The target is a bacterial stress-response A/B barrel domain-containing protein.

Target sequence: MFVHSVYFWLKEKDNTEAQQALLAGLKTLESIEAVHTAYVGVPAETRRPVIDHSYDFSLVLVFTDQAAHDIYQEHPVHLKFVENCAHLWDRVQIYDAVLA

Starting minibinder: SEIAELEAALREAEREVEEVRREAGEALDGKVSTIEVLLEIPRTMLANLRAGRSVDPEERMEHIRRLLALAFAMIAEVREKIARRRRAARHHHQ

The predicted pose of the binder on its target:
């Protein structure tokens, strides 16, 4: 498995239209066939010093392997998402992992 | 060729990202990292174009142009924020 975890910070956190646009864009990524499993989320209500809850949306995509991730990266739906939504981002953080 | 021109533009964007990262400090590090994430896409697409693995090369080159334009716009935003911080810092020292 290849696990692609992405965290998004919006330029305008209180802008409902921006929130809705990013969420809608993230949801389109779930339909990409190369994606094995998809999770689109928001910070949970948990609060401990080690919990970073400062992001606005999370995207966790599980792929069977790196080749499936590379297909996703160039997929027209993913390219459209980047083109439509990147102007909304203040910050993006990615963590890529494989099984140990 | 058009592929070579896009490769040169990608290298220029990568050079500018490295330059702005050195000047950005912690406050802008996330924005610079976002630009690096964006640039991975055209890098991969250009490699596939060179290897002959692209189904519609003209469409791919057009997408690369748009992604590079977006990356350069984001670099310009970071440069402006750095310049604002430098003006503010000089004002405090004077």

Every structure and binding outcome described here came from computation rather than experiment.

## Variant 1: Arg60Ile + Leu70Ile

Arg60Ile + Leu70Ile seemed to diminish predicted affinity relative to the parent sequence, here the starting minibinder. Both positions lay on the binder's third helix, where Arg60 grazed the target's Glu74 and Leu70 brushed its Val82 and Ala86. The variant could not be placed reliably on the target. Losing a positive charge near a glutamate, or branching close to the helix backbone, may have hurt, but the mutations were not tested separately.

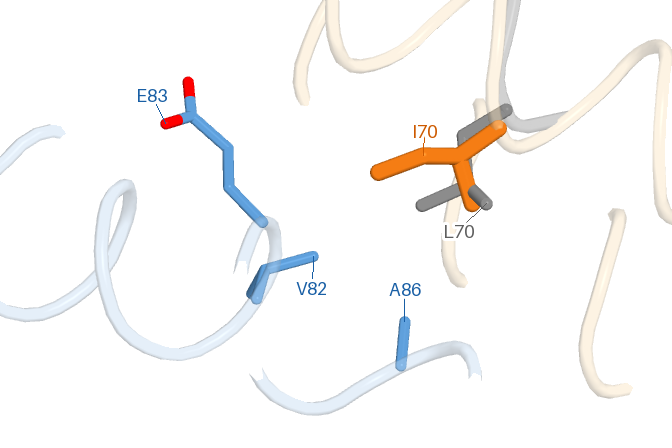
Leu70Ile, with the old side chain in gray, the new one in orange and the target's Val82, Glu83 and Ala86 in blue. These views use one predicted model apiece and draw its polar contacts as dashes; a bond that most other predictions lack is treated as absent in the text.

## Variant 2: His63Lys

In terms of predicted binding, His63Lys was a step backward from the parent sequence. His63, on the third helix, had rested against the target's Leu79, whereas lysine left the binder's position uncertain. A flexible, charged chain may be a poor substitute for a compact ring beside that leucine.

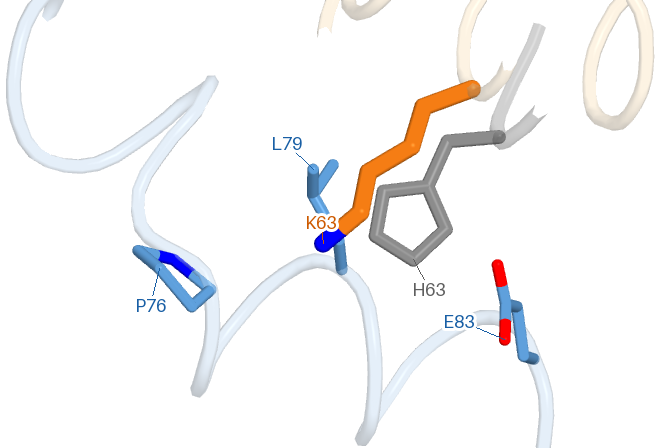
His63Lys near the target's Pro76, Leu79 and Glu83.

## Variant 3: Glu77Asp

Glu77Asp left the binder's modelled hold on the target looser. Glu77, farther along the third helix, had formed a salt bridge with Lys11 in a target loop, and no dependable complex emerged after the swap. Aspartate keeps the charge but is one carbon shorter, suggesting that reach mattered.

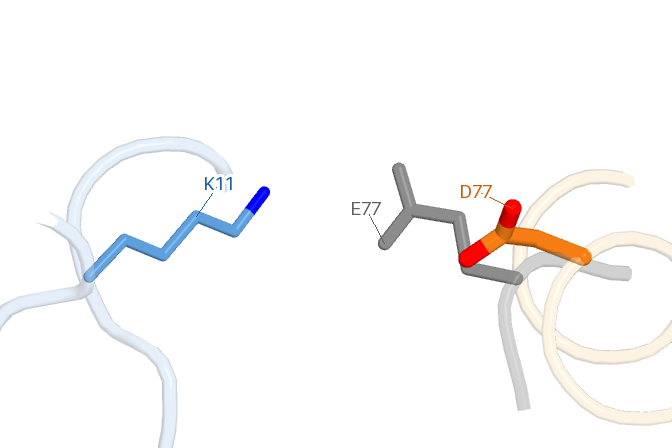
Glu77Asp beside the target's Lys11.

## Variant 4: Glu40Gln + Ile41Val

The Glu40Gln + Ile41Val variant was predicted to bind far less avidly than the parent sequence. On the binder's second helix, Glu40 had no lasting partner, while Ile41 sat against the target's Val82. The variant's placement was unresolved. The smaller valine may have left a hydrophobic contact underfilled, though removing the neighboring charge could also have contributed.

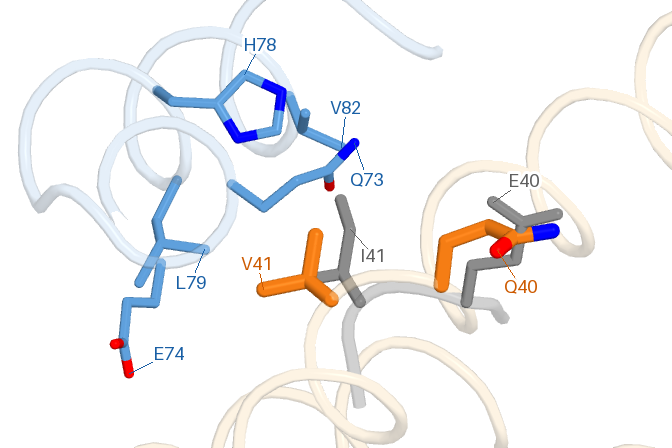
Glu40Gln + Ile41Val with the target's Gln73, Glu74, His78, Leu79 and Val82.

## Variant 5: Leu38Tyr

With Leu38Tyr, computed affinity fell sharply from that of the parent sequence. Leu38, on the second helix, had only skimmed the target's Val82, yet tyrosine produced no convincing binding arrangement. A light contact need not mean spare room, and the large ring may have crowded either the target or the binder's own helices.

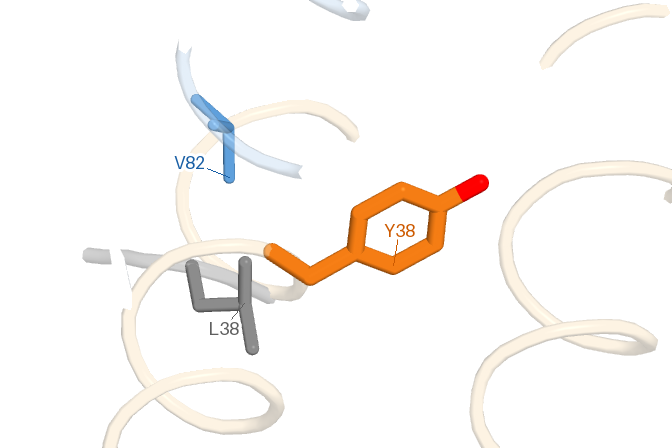
Leu38Tyr next to the target's Val82.

## Variant 6: Leu67Asp

Leu67Asp seemed to reduce predicted affinity severely. From the third helix, Leu67 had lightly touched the target's Leu79, Val82 and Glu83; with aspartate, the binder had no well-defined seat. A negative charge would be costly to bury against the two greasy side chains and could be repelled by the glutamate.

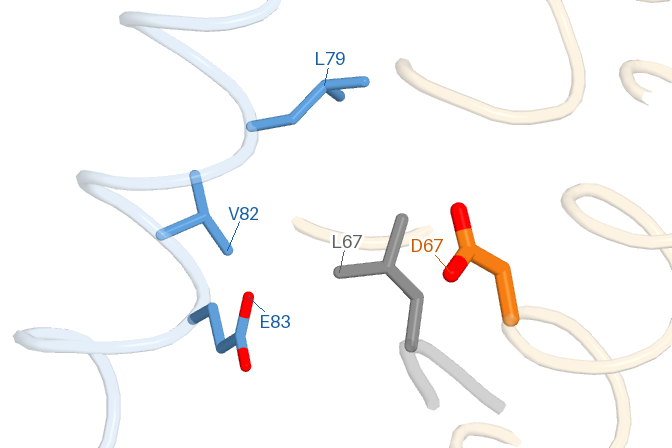
Leu67Asp facing the target's Leu79, Val82 and Glu83.

## Variant 7: Asn48His + Glu77Tyr

For modelled binding, Asn48His + Glu77Tyr was a long step back from the parent sequence. Asn48, on the second helix, had hydrogen-bonded to the target's Glu74, and Glu77 had paired with its Lys11. The new complex was too uncertain to interpret. Tyrosine cannot normally make that salt bridge and histidine changes the hydrogen-bond geometry, so either could have contributed.

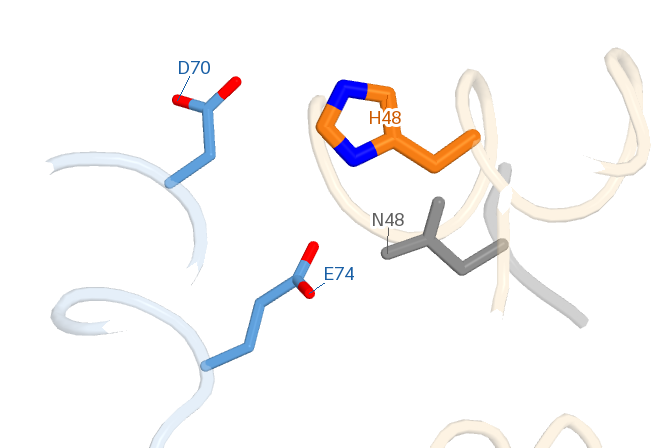
Asn48His near the target's Asp70 and Glu74.

## Variant 8: His63Leu

His63Leu loosened the binder's predicted grip. Leucine might look a natural partner for the target's Leu79, which His63 had leaned on, but it gave no trustworthy placement. Since lysine had also fared worse, the position probably favored histidine's flat shape or hydrogen-bonding ability over either charge or greasiness alone.

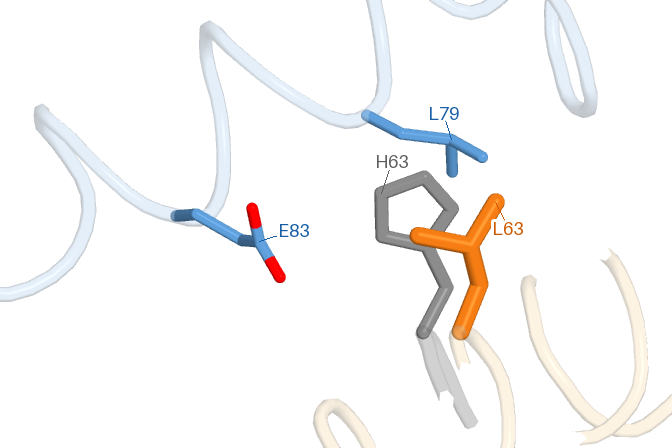
His63Leu beside the target's Leu79 and Glu83.

## Variant 9: Asn48His + Arg66Gln

The Asn48His + Arg66Gln variant was expected to bind less avidly than the parent sequence. It replaced both the asparagine bonded to the target's Glu74 and the third-helix arginine that formed a salt bridge with its Glu83. How the variant would sit remained unclear. Neutral glutamine gives up the charge pairing, but His48 was never tried alone, so the loss could not be apportioned.

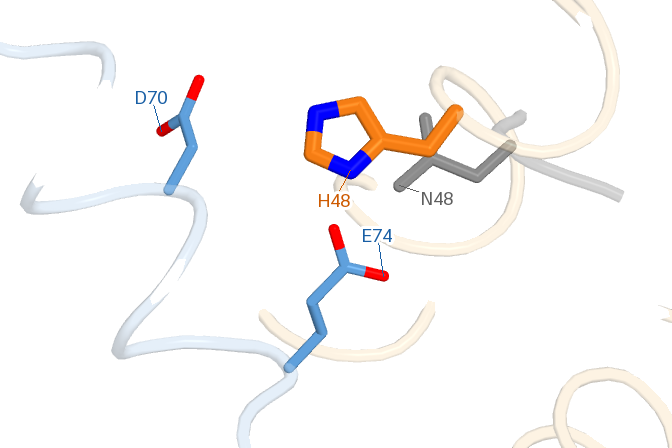
Asn48His with the target's Asp70 and Glu74.

## Variant 10: Met45Gln

After Met45Gln, predicted affinity stood far below that of the parent sequence. Met45 had extended from the second helix to lie against the target's Glu74 and Leu79, and glutamine yielded no credible complex. The two side chains are similar in length, so a polar amide probably could not replace methionine's nonpolar contact.

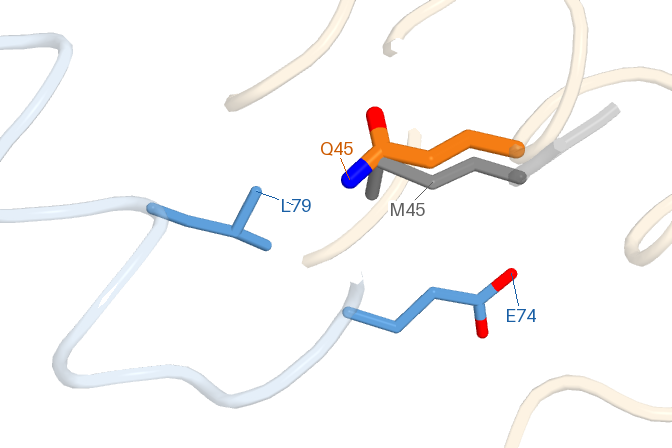
Met45Gln at the target's Glu74 and Leu79.

## Variant 11: Val37Ile

Val37Ile seemed to enhance predicted affinity greatly, and this variant became the parent sequence. Like valine, the isoleucine on the second helix nestled against Ile94 in a target strand. Elsewhere, the binder's Leu70 settled onto the target's Val82 and Ala86, while its Thr34 lost contact with the target's Trp89. The extra carbon may have filled the hydrophobic contact better and subtly reseated the binder.

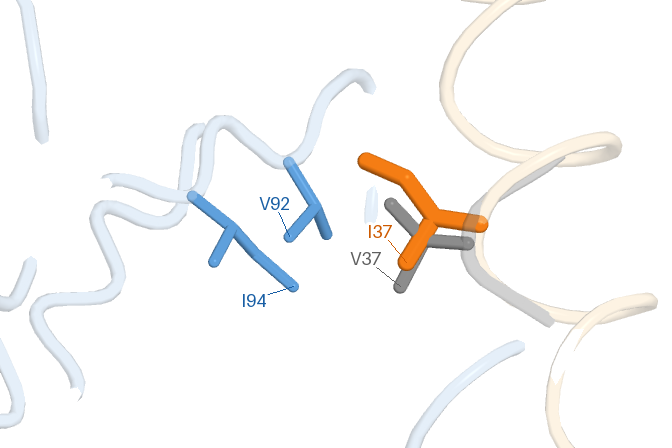
Val37Ile against the target's Val92 and Ile94.

## Variant 12: Arg60Lys + Leu67Ile

In terms of computed binding, Arg60Lys + Leu67Ile was an improvement, and both mutations joined Ile37 in the parent sequence. Lys60 formed a salt bridge with the target's Glu74, which arginine had only grazed. Leu67 had by now been pressing on the target's Val82 and Glu83, whereas Ile67 merely brushed these and Leu79. The binder's Ile41 gained contact with that same Val82 as its Leu38 and Leu70 drew away. The salt bridge was a plausible source of the gain, but neither mutation was isolated.

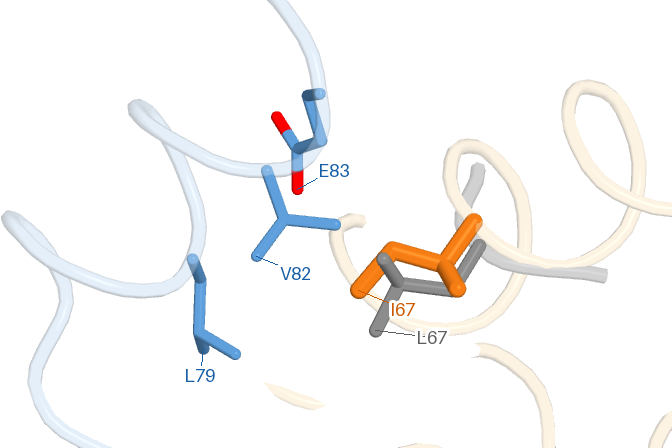
Leu67Ile near the target's Leu79, Val82 and Glu83.

## Variant 13: Ile67Tyr + Glu77Ala

Ile67Tyr + Glu77Ala left the modelled hold much looser than that of the parent sequence. Tyr67 reached farther than isoleucine, hydrogen-bonding to the target's His78 and lying against its Leu79, while Ala77 gave up the salt bridge to its Lys11.

The rest of the interface shifted too. The binder's Thr34 traded its hydrogen bond and packing at the target's Val92 for contact with Trp89, its Ile41 moved from the target's Val82 to Gln73, and its His63 met the target's Pro76. The new contacts apparently did not repay the lost ones, though either mutation could have been responsible.

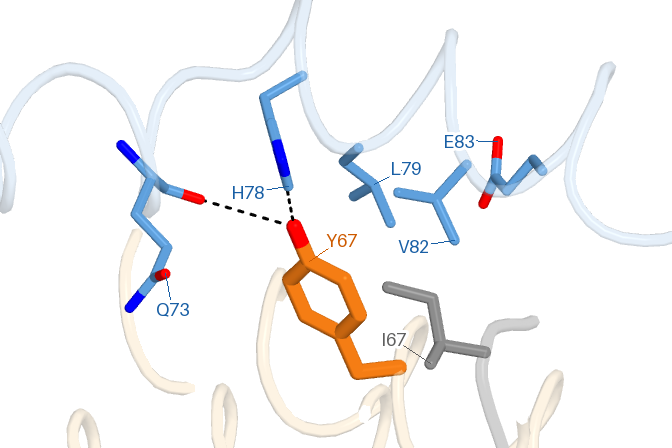
Ile67Tyr among the target's Gln73, His78, Leu79, Val82 and Glu83.

## Variant 14: Met45Tyr

The Met45Tyr variant was predicted to bind far less avidly than the parent sequence. Methionine had fitted against the target's Glu74 and Leu79, but tyrosine left the binding arrangement in doubt. Its rigid ring was perhaps too bulky for this spot and, like glutamine, it brought a polar tip.

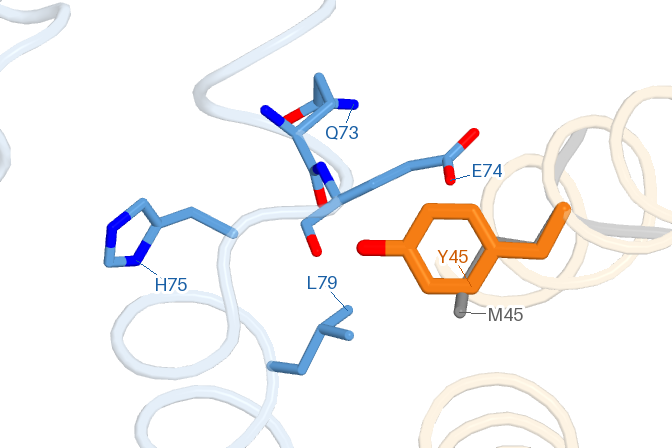
Met45Tyr laid onto the earlier design's pose, with the target's Gln73, Glu74, His75 and Leu79.

## Variant 15: Ile41Leu

With Ile41Leu, computed affinity was about the same, and the parent sequence kept its isoleucine. Leucine preserved the contact with the target's Val82 and also reached its Gln73, His78 and Leu79, while the binder's Lys60 came to rest on that Leu79. The position seemed to accept either hydrophobic shape of this size, and touching more residues brought no evident benefit.

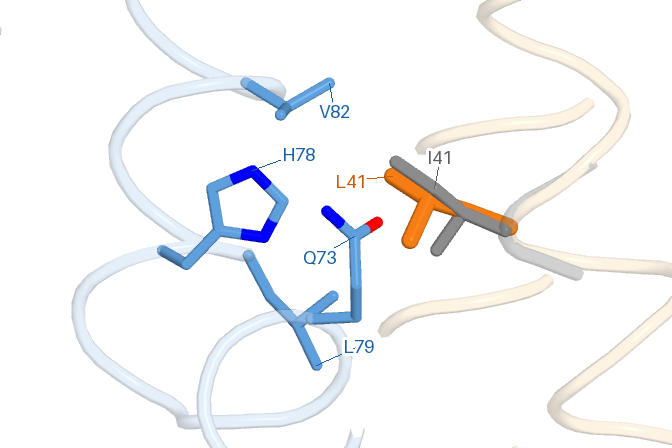
Ile41Leu with the target's Gln73, His78, Leu79 and Val82.

## Variant 16: Ser33Asp + Met45Ile

Ser33Asp + Met45Ile seemed to cut predicted affinity sharply. Neither serine nor aspartate at position 33, on the second helix, held a stable contact with the target. Ile45 still met the target's Glu74 and Leu79, as methionine had, although the binder's Leu70 slipped off the target's Ala86. These modest changes did not explain so large a drop.

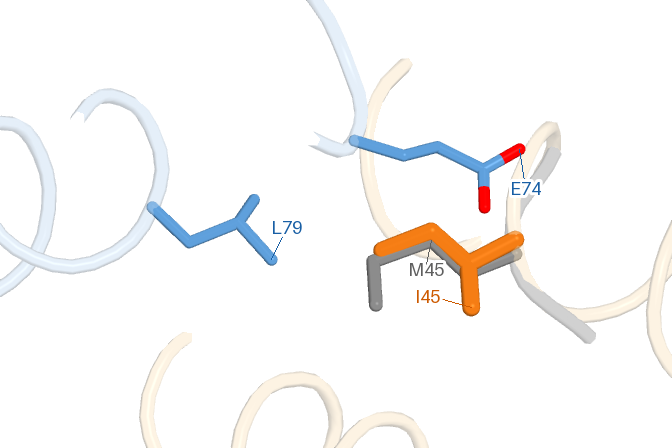
Met45Ile against the target's Glu74 and Leu79.

## Variant 17: Met45Ile

For predicted binding, Met45Ile alone was a step down from the parent sequence. Isoleucine again kept methionine's partners, the target's Glu74 and Leu79, while the binder's Leu70 shifted from the target's Ala86 to Glu83. Together with the glutamine and tyrosine results, this suggested a preference for a long, flexible, nonpolar chain. The loss was smaller than in the double mutant, implying that Asp33 had added a penalty of its own.

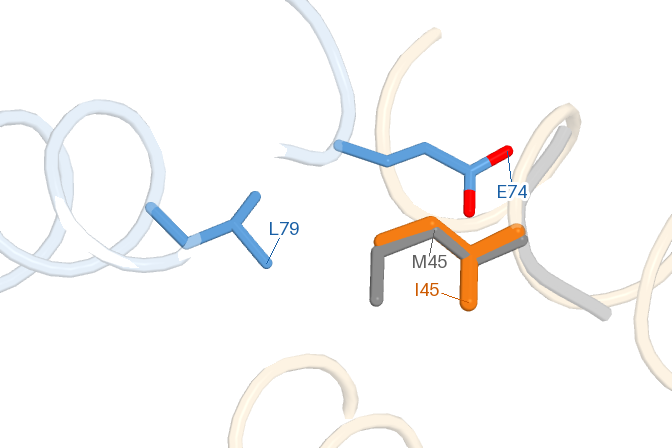
Met45Ile beside the target's Glu74 and Leu79.

## The best design

The best design was variant 12, carrying Val37Ile + Arg60Lys + Leu67Ile. It was predicted to bind far better than the starting minibinder, with a confidently modelled interface.

Final sequence: SEIAELEAALREAEREVEEVRREAGEALDGKVSTIEILLEIPRTMLANLRAGRSVDPEEKMEHIRRILALAFAMIAEVREKIARRRRAARHHHQ

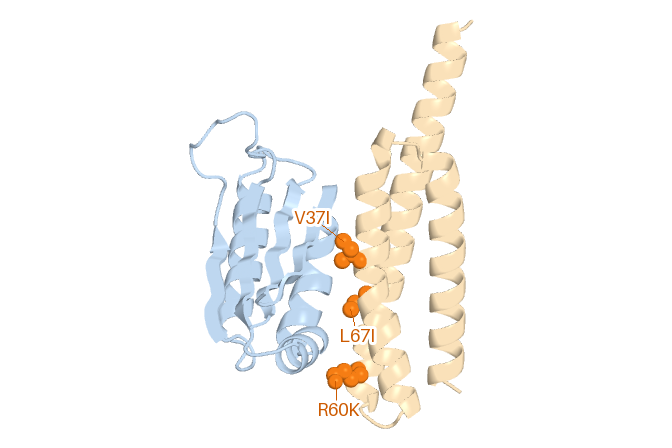
The final complex, with the target in pale blue, the binder in pale orange and the side chains that differ from the start as orange spheres.

## What this target wants

The predictions favored closely fitted nonpolar side chains along the binder's second helix. Ile37, the only single mutation to improve predicted binding, covered the target's Val92 and Ile94. Position 41 accepted isoleucine or leucine against the target's Val82, and methionine was preferred at position 45 over its Glu74 and Leu79. On the third helix, Leu70 met the target's Ala86, and leucine or isoleucine appeared to suit position 67.

Polar contacts surrounded this patch. The binder's Lys31, Lys60, Arg66 and Glu77 formed salt bridges with the target's Asp90, Glu74, Glu83 and Lys11, respectively. The binder's Thr34 hydrogen-bonded to the backbone of the target's Val92, and its Asn48 to the target's Glu74. His63 both rested on the target's Leu79 and hydrogen-bonded to its Glu83, a dual role that may explain why lysine and leucine fell short.

The predictions disfavored tyrosine at binder positions 38 and 45, glutamine or isoleucine at 45, and aspartate at 67, 77 and probably 33. Overall, they favored small refinements of hydrophobic fit, with charged side chains long enough to reach their partners.